# Side-chain swaps in an antibody Fv against YgiN

A proline, the second of two in a row, marks the loop at one edge of this site on the quinol monooxygenase YgiN from Rhizobium. Beside it lie strand residues and a helical surface of mixed charged and nonpolar side chains.

Target sequence: MATNNNETAALAPTTYFIKFKVKPGKNADFEKAIGEVMDGVREKETGNVYCDLLRFPEDHQTYAIVERFKDVEASAIHAEGEHIETFKAAILKNDLLDGPPEVQDLAFIRSK

Starting Fv: VH: EVQLQQSGPELVKPGASVKMSCKASGYTFTKHSIHWNKQSHGKSLEWIGYIFTKEEVAGYNHKFKGKATLTVDKSSSTAYMDVRTLTSEDSAVYYCGRAYYGSFSYWGQGTTLTVSS VL: DVLMTQTPLSLPVSLGDQASISCRSSQTVNKHYFWYSLEWYLQKPGQSPKLLIYKVSNRASGVPDRFSGSGSGTDFTLKISRVEAEDLGVYYCFQTYGFRYTFGGGTKLEIK

Predicted structure:
């Protein structure tokens, strides 16, 4: 079914590309905080297909997460998870980010 | 049943401070953030800030930074807001709510603050 | 901060009319599930606000299907297909981009 992102939130993509701009001196704290989210996903979210943390090689302050969920319900469970709240609190408490995360919805096309 | 019970109305003089409360029940207090909002008579809602109750970490609207202070008491499942250096512009109804992304919003009944010289 | 502009400020209707309320953000509101939500609230006279719509278009529990939300980017709309007396009150849009939450200015739905 062809989807229109403007009108079909219930049919939204289940693959996300998320960029984080991390403040100077905060890389280790950020990696610890996001690592705890990823540990929670691995241990508790059977609907996660993959979740990879990446860093831009020419800009060491920019990280990305690429993640895919099997369906919209799995994505919603992730978004409402306690680990996400804890991560948001860590970002705020430790002043980790240089601006809000940039999140892009992607359509899954294929994997090998 | 989720409930947020706010403290009663306050009548205070300019220059004073007030501390109002929001007692939560019907859910695990430390799993959800509490947010606070202001509504002056006949005006729009304004977001004041929120507090992550487990970590006790608050974030504020810049307009209210230094004016409002958010705290919690985990043992009593109660969130607090202290508003200092009161003026007549602080007269409003103040709401607490459970900050929950994307599914539910539970609001207290509001605390009316009247600042009168 | 993201500025939310609602139009109209006042919307007089007859019962049974269709109503449409607009909300425009000063920045793109990119995501529905993890970090960002565009929500609609109704505040009836003498009551606390009640959640109607979350993540742009999802109805909260107990909200009649005559309410629908739509939009993307910077432009969002709440529609009421057949206004009933219980729908009268002030409608607010609300957003959570960047950990800084913003209400629109409100739209009063009232009998003409």
């Amino acid at each position: 079914m062809a989807t229109n992102n403007n009108e079909t939130a219930a049919l939204a993509p289940t693959t996300y590309f998320i960029k984080f701009k991390v403040k100077p001196g905060k890389n280790a704290d950020f990696e610890k905080a996001i690592g705890e989210v990823m540990d929670g996903v691995r241990e508790k979210e059977t609907g996660n297909v993959y979740c990879d943390l990446l860093r831009f090689p020419e800009d060491h302050q920019t990280y990305a997460i690429v993640e895919r969920f099997k369906d919209v319900e799995a994505s919603a469970i992730h978004a409402e998870g306690e680990h996400i709240e804890t991560f948001k609190a860590a970002i705020l408490k430790n002043d980790l980010l240089d601006g809000p995360p940039e999140v892009q919805d992607l359509a899954f096309i294929r994997s090998k | 049943e989720v409930q947020l019970q706010q403290s009663g109305p306050e009548l205070v003089k300019p220059g004073a401070s007030v501390k109002m409360s929001c007692k939560a029940s019907g859910y695990t207090f430390t799993k959800h953030s509490i947010h606070w909002n202001k509504q002056s008579h006949g005006k729009s809602l304004e977001w004041i800030g929120y507090i992550f109750t487990k970590e006790e970490v608050a974030g504020y609207n810049h307009k209210f930074k230094g004016k409002a202070t958010l705290t919690v008491d985990k043992s009593s499942s109660t969130a607090y807001m202290d508003v200092r250096t009161l003026t007549s512009e602080d007269s409003a109804v103040y709401y607490c709510g459970r900050a929950y992304y994307g599914s539910f919003s539970y609001w207290g009944q509001g605390t009316t603050l009247t600042v009168s010289s | 901060d993201v500025l939310m502009t609602q139009t109209p400020l006042s919307l007089p209707v007859s019962l049974g009319d269709q109503a449409s309320i607009s909300c425009r953000s000063s920045q793109t509101v990119n995501k529905h599930y993890f970090w960002y939500s565009l929500e609609w609230y109704l505040q009836k006279p003498g009551q606390s606000p009640k959640l109607l719509i979350y993540k742009v278009s999802n109805r909260a529990s107990g909200v009649p299907d005559r309410f629908s939300g739509s939009g993307s980017g910077t432009d969002f709309t709440l529609k009421i297909s057949r206004v009933e007396a219980e729908d009268l009150g002030v409608y607010y849009c609300f957003q959570t981009y960047g950990f800084r939450y913003t209400f629109g200015g409100g739209t009063k739905l009232e009998i003409k």

Every structure and every change in binding below came from computation, not experiment. Numbering runs sequentially along each chain. Binder residues are labelled heavy or light, and unlabelled residues belong to the target.

## Heavy Y100R + light K31I + light W35F

Predicted affinity rose over the starting design, making this candidate the running best. In CDR-H3, heavy R100 replaced the tyrosine's hydrogen bond to E80 with a salt bridge. As the binder repositioned, the smaller light F35 in CDR-L1 kept K88 and P101 but traded F87 and I91 for I18 and V103, a fitting environment for a nonpolar ring. Light I31 only grazed D105. No single swap could be credited.

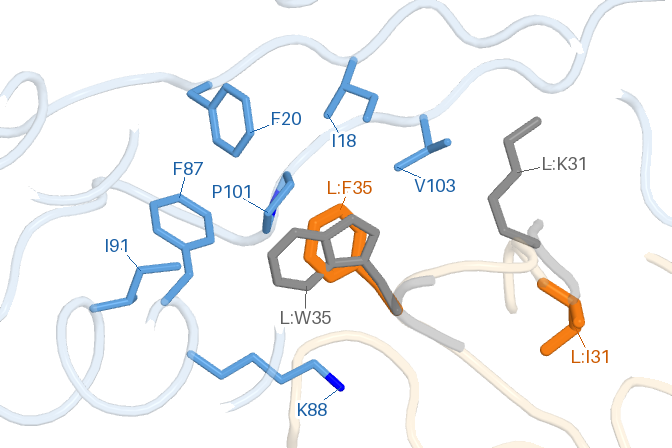
Light W35F and K31I near I18, F87, K88, P101 and V103, with old side chains gray, new ones orange and target residues blue. Only one of the repeated predictions is pictured each time, with dashes for its possible hydrogen bonds; a bond that most other predictions lack is treated as absent in the text.

## Heavy F104I + light H32Y + light Y36D

The candidate came out behind in the prediction. Light Y36 had hydrogen-bonded to the P101 backbone, which the shorter aspartate probably could not reach. Light 32 moved from V103 to D105, and the altered pose lacked the E80 salt bridge. Heavy 104 stayed off the target.

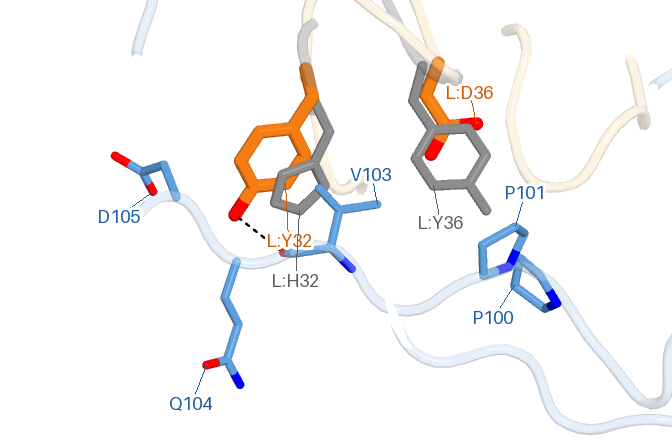
Light H32Y and Y36D near P101, V103 and D105.

## Light Y33D + light F34P + light Y36P

Predicted affinity fell. Light Y33 had rested against S75, A76 and A79, and light F34 against Y16, I18, F69, H78 and A79. Their replacements made only glancing contacts, and light P36 lost the P101 bond. Removing these CDR-L1 rings likely sacrificed nonpolar burial that new contacts in the displaced pose could not replace.

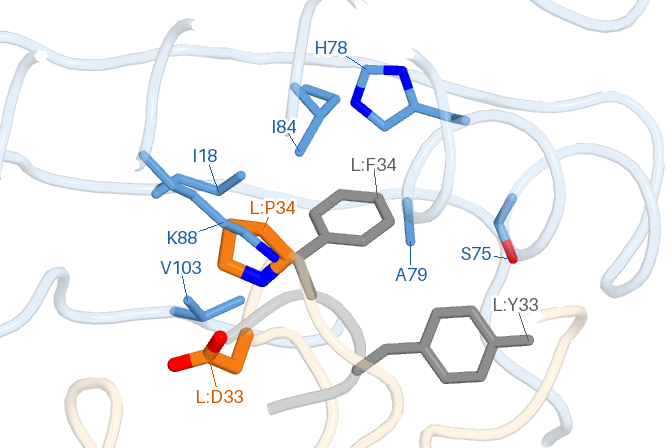
Light F34P and Y33D near I18, S75, H78 and A79.

## Heavy S103A + light H32Y + light A60F

This set trailed the running best in the prediction. Light Y32 extended beyond V103 to Y16, Q104 and D105 and hydrogen-bonded to the V103 backbone. However, the binder moved, losing the E80 salt bridge, light F34's contact with A79 and light F35's with K88. The local gain apparently cost more elsewhere. The other swaps lay off the interface.

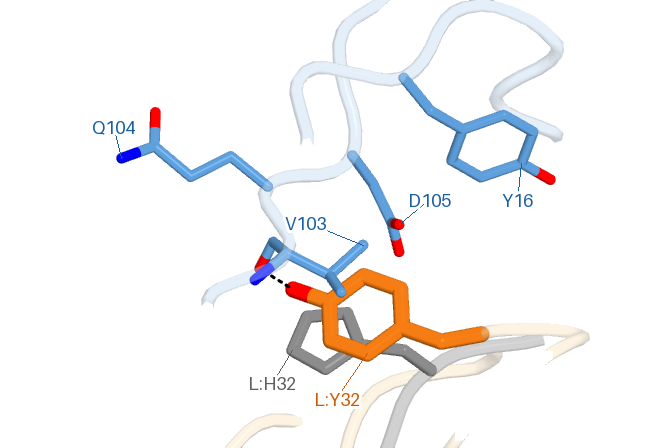
Light H32Y beside Y16, V103, Q104 and D105.

## Heavy F52T + heavy S103D + light Y54R

Computed affinity dropped. Heavy F52 in CDR-H2 had spanned E85, K88, A89 and L92, whereas threonine reached only A89, probably too small to cover that helical face. The binder resettled and light F35 left K88. Neither new charged residue held a target contact.

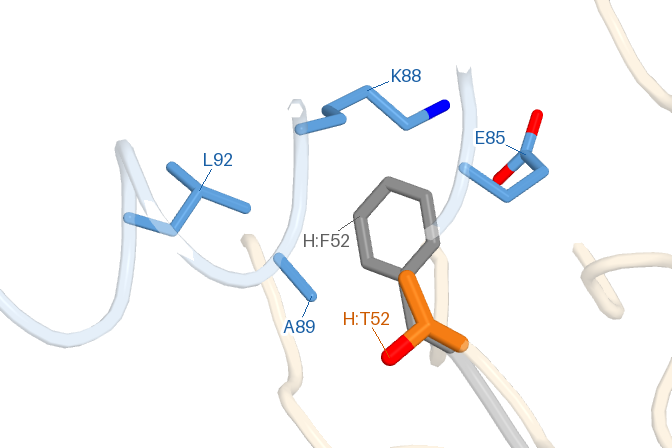
Heavy F52T against E85, K88, A89 and L92.

## Heavy S103R + light H32N + light S57V

Predicted affinity held about level, and the running best stood. Light N32 sat against V103 as histidine had, suggesting that a compact polar residue sufficed. Heavy R103 merely brushed E80, forming no salt bridge, and light 57 remained out of contact.

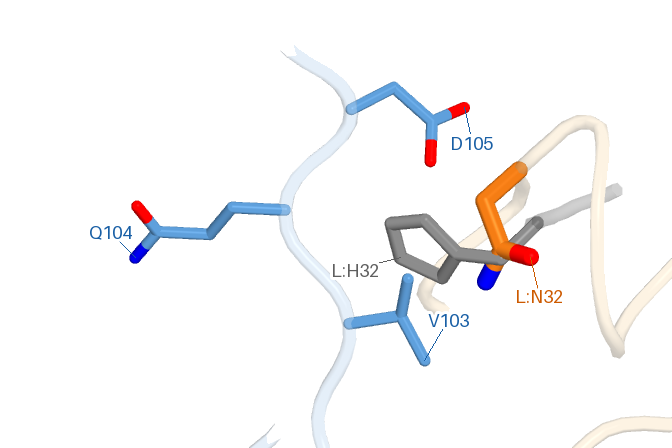
Light H32N beside V103, Q104 and D105.

## Heavy Y101N + light Y36F + light S61N

The prediction showed little change, so these swaps were not kept. Light F36 exchanged the backbone hydrogen bond for ring contact with P100 and P101, hinting that the hydroxyl was dispensable. Heavy 101 still only skimmed A79 and E80, and light 61 touched nothing. A new salt bridge from heavy K31 to E82 may have masked a cost.

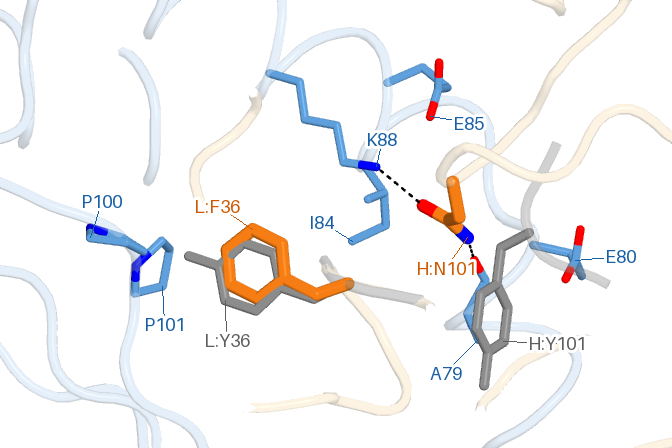
Heavy Y101N and light Y36F near E80, P100 and P101, with the old binder overlaid on the new pose.

## Heavy F52L + heavy S103T + light N58D

This candidate came out far behind in the prediction. It could not be placed reliably on the target, leaving no new contacts to interpret. Only heavy F52 had been an interface residue, so losing its flat ring was a plausible but unproven cause.

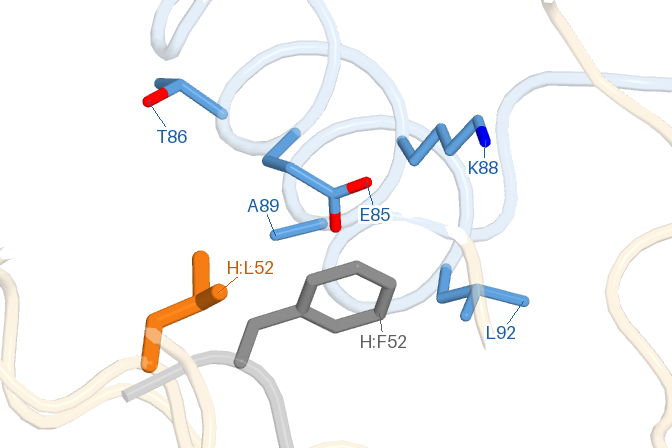
Heavy F52L with E85, K88, A89 and L92.

## Light I31L + light H32V + light R59H

Modelled affinity declined. Light 31 still grazed D105, light 32 still met V103, and light 59 stayed clear of the target. Light F35 gained F87, while light F99 in CDR-L3 traded P101 for I91. These modest differences did not explain the result.

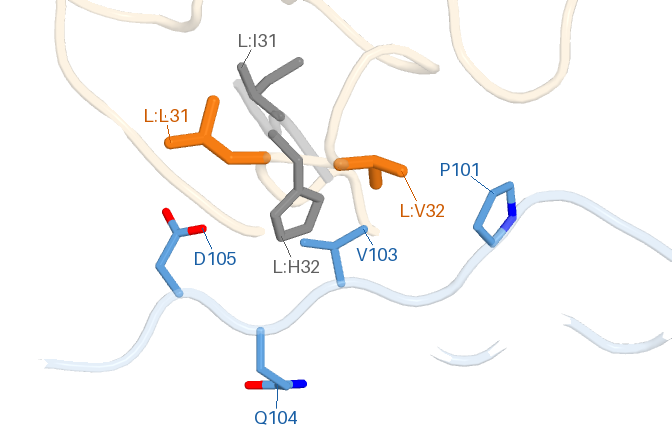
Light H32V and I31L near V103 and D105.

## Light Y33I + light F35Y + light Y54F

These swaps came out ahead in the prediction and were carried forward as the running best. Light I33 kept S75 and A79 and exchanged A76 for Y16, a reasonable partner for a branched hydrocarbon. Light Y35 kept K88 and P101 but left I18 and V103. Framework residue light F54 made no contact. Heavy Y101 gained a backbone hydrogen bond to E80 while heavy R100 lost its salt bridge, so that ion pair seemed nonessential. Individual contributions remained unresolved.

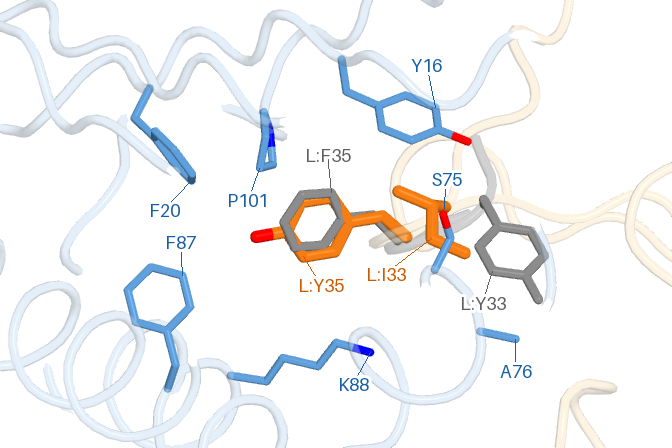
Light Y33I and F35Y near Y16, S75, K88 and P101.

## Heavy A58P + light Y36W + light N58Q

Predicted affinity fell steeply against the new running best. Light W36 lost the P101 bond and scarcely met that residue, perhaps because the indole was too bulky. Heavy P58 still brushed L92, and light Q58 lost a faint contact with V72. Heavy S33 in CDR-H1 also lost its hydrogen bonds to E85 and heavy K31 left E82, possibly because proline distorted the neighbouring CDR-H2.

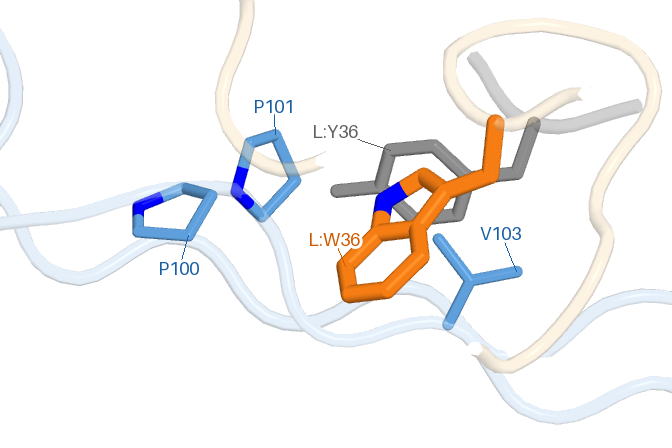
Light Y36W beside P100, P101 and V103.

## Heavy Y101S + light I31K + light Y35F

The prediction put this candidate behind. Heavy Y101 had covered A76 and I77 besides bonding to E80, whereas serine only grazed E80. Light F35 kept P101 but traded K88 for F20 and F87, and light K31 formed no salt bridge with nearby D105. Lost helix coverage may have contributed, although asparagine at heavy 101 had been tolerated before those contacts formed.

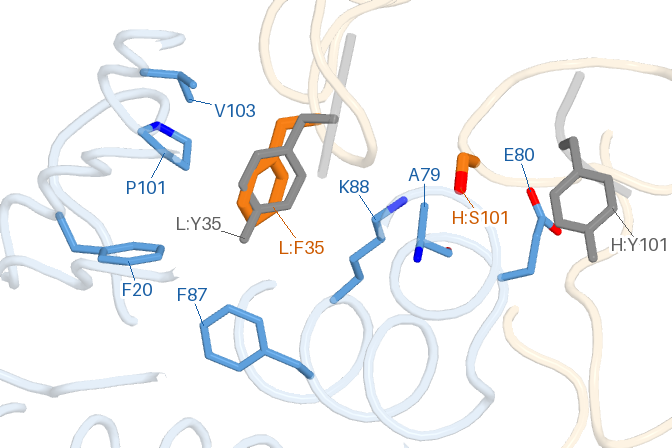
Light Y35F and heavy Y101S near F20, E80, F87, K88 and P101.

## Light H32Y + light I33D + light F54Y

Affinity was predicted to fall. Light D33 abandoned Y16, S75 and A79 for a slight touch on D105, consistent with a carboxylate being unsuited to that largely nonpolar patch. Light Y32 stayed on V103 and light 54 stayed off the target, but light Y35 lost K88 and P101. The E80 salt bridge returned without rescuing the candidate.

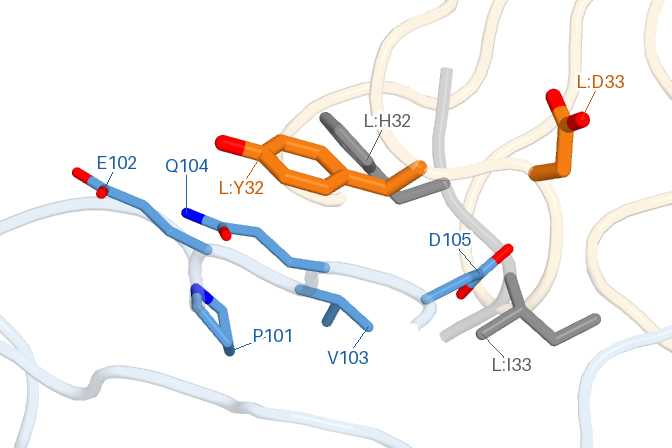
Light I33D and H32Y near V103 and D105, with the old binder overlaid on the new pose.

## Heavy H32Y + light N30I + light F34P

Here the running best stayed ahead in the prediction. Light P34 retained I84, met A79 and made a backbone hydrogen bond with K88, but lost I18 and H78, suggesting that the aromatic ring's reach mattered. Heavy Y32 drifted from E85, and light I30 skimmed V103. The E80 salt bridge reappeared, while heavy Y101's bond and light Y35's P101 contact vanished.

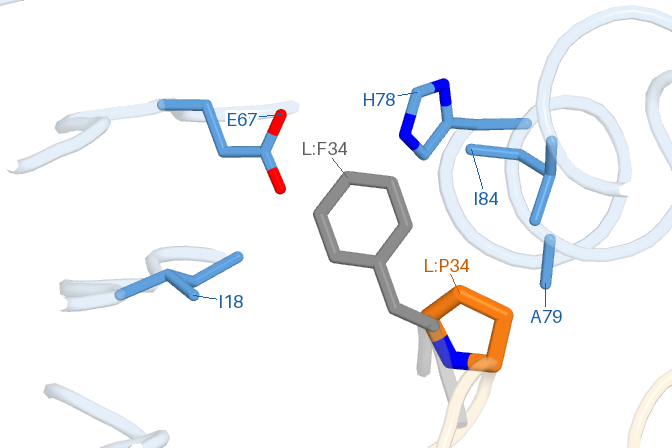
Light F34P among I18, H78, A79 and I84.

## Light H32Y + light Y36P + light F54Y

Computed affinity went down. Light P36 lost the P101 bond, and light Y32 slid from V103 onto P100 and P101. In the rearranged complex, light F34 left I18 and H78 and light Y35 left K88, as though CDR-L1 had slipped out of register. Light 54 again made no contact.

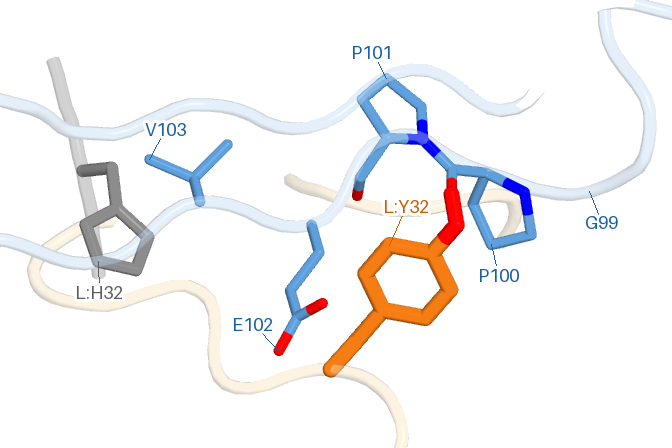
Light H32Y near P100, P101 and V103, with the old binder overlaid on the new pose.

## Heavy S33L + heavy A99V + light G98Q

The candidate landed well behind in the prediction. Heavy S33 had hydrogen-bonded to E85 through both backbone and side chain. Leucine, lacking a hydroxyl and probably crowding the spot, kept neither bond. Heavy V99 lost a faint E80 contact. Light Q98 leaned more fully on P100, but the binder shifted, giving up heavy K31's contact with E82, heavy Y101's bond to E80 and light Y35's contact with K88.

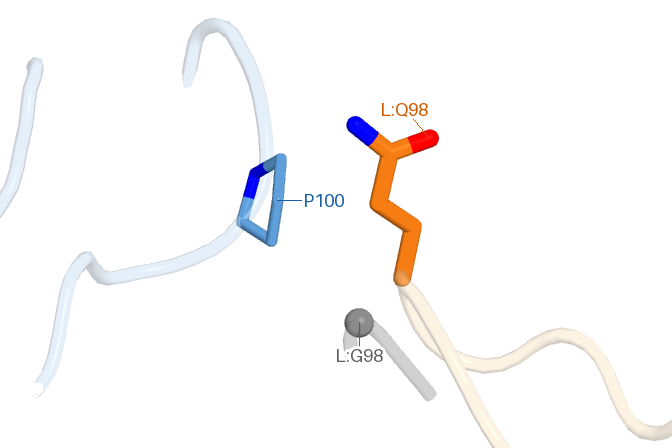
Light G98Q beside P100.

## Heavy F52Y + light I33K + light Y36E

A large fall in predicted affinity followed. Light K33 and light E36 both lost contact with the target, again suggesting that charge was unwelcome at these positions. Heavy Y52 kept K88 and A89 but traded E85 for L92. The changed pose also broke the hydrogen bonds from heavy S33 to E85 and heavy Y101 to E80.

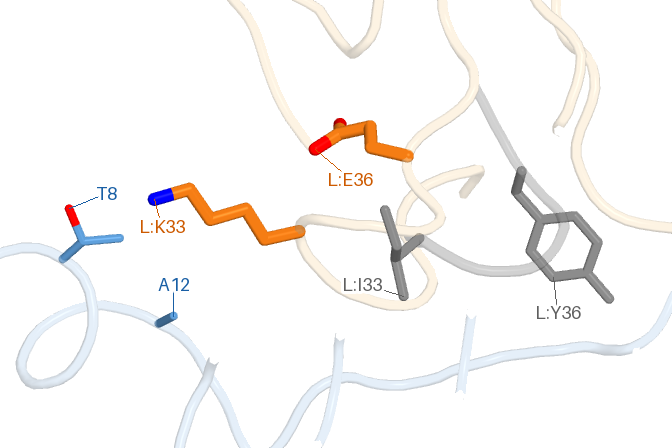
Light I33K and Y36E with T8 and A12, the old binder overlaid on the new pose.

## The final design and the target's preferences

The best design overall carried heavy Y100R and light K31I + Y33I + W35Y + Y54F. It came out ahead of the start in the prediction, with moderate confidence in the modelled interface.

Final Fv: VH: EVQLQQSGPELVKPGASVKMSCKASGYTFTKHSIHWNKQSHGKSLEWIGYIFTKEEVAGYNHKFKGKATLTVDKSSSTAYMDVRTLTSEDSAVYYCGRARYGSFSYWGQGTTLTVSS VL: DVLMTQTPLSLPVSLGDQASISCRSSQTVNIHIFYYSLEWYLQKPGQSPKLLIFKVSNRASGVPDRFSGSGSGTDFTLKISRVEAEDLGVYYCFQTYGFRYTFGGGTKLEIK

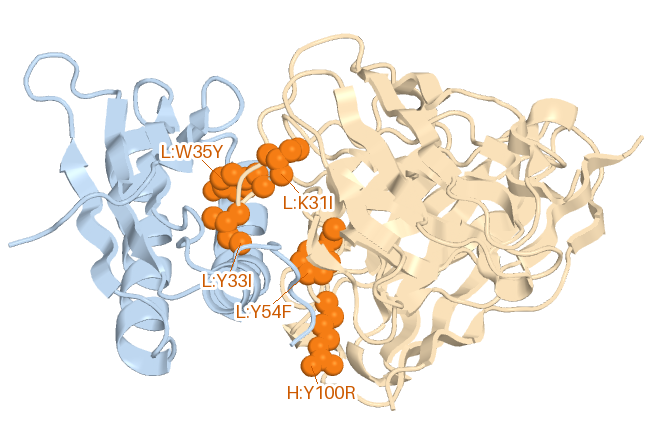
The final complex, with the target pale blue, the binder pale orange and side chains changed from the start as orange spheres.

The predictions favored an uncharged, ring-rich CDR-L1, though every swap was tested in company. That meant isoleucine at light 33 against Y16, S75 and A79, phenylalanine at light 34 against I18, H78 and I84, and tyrosine at light 35 against K88 and P101. Light 36 suited tyrosine or phenylalanine beside P101, and light 32 suited histidine or asparagine on V103.

On the helical side, they favored phenylalanine at heavy 52 over E85, K88 and A89, and small, hydrogen-bonding serine at heavy 33 facing E85. Heavy R100 and Y101 ended with backbone hydrogen bonds to E80, the tyrosine also covering A76 and I77. A salt bridge to E80 appeared optional. Unswapped heavy K54, E55 and V57 supplied further contacts from E82 to K93.

The choices to avoid, judging by the predictions, were charge at light 33 or 36, proline at light 34 or 36, tryptophan at light 36, tyrosine at light 32, leucine at heavy 33, and the replacements tried for heavy F52.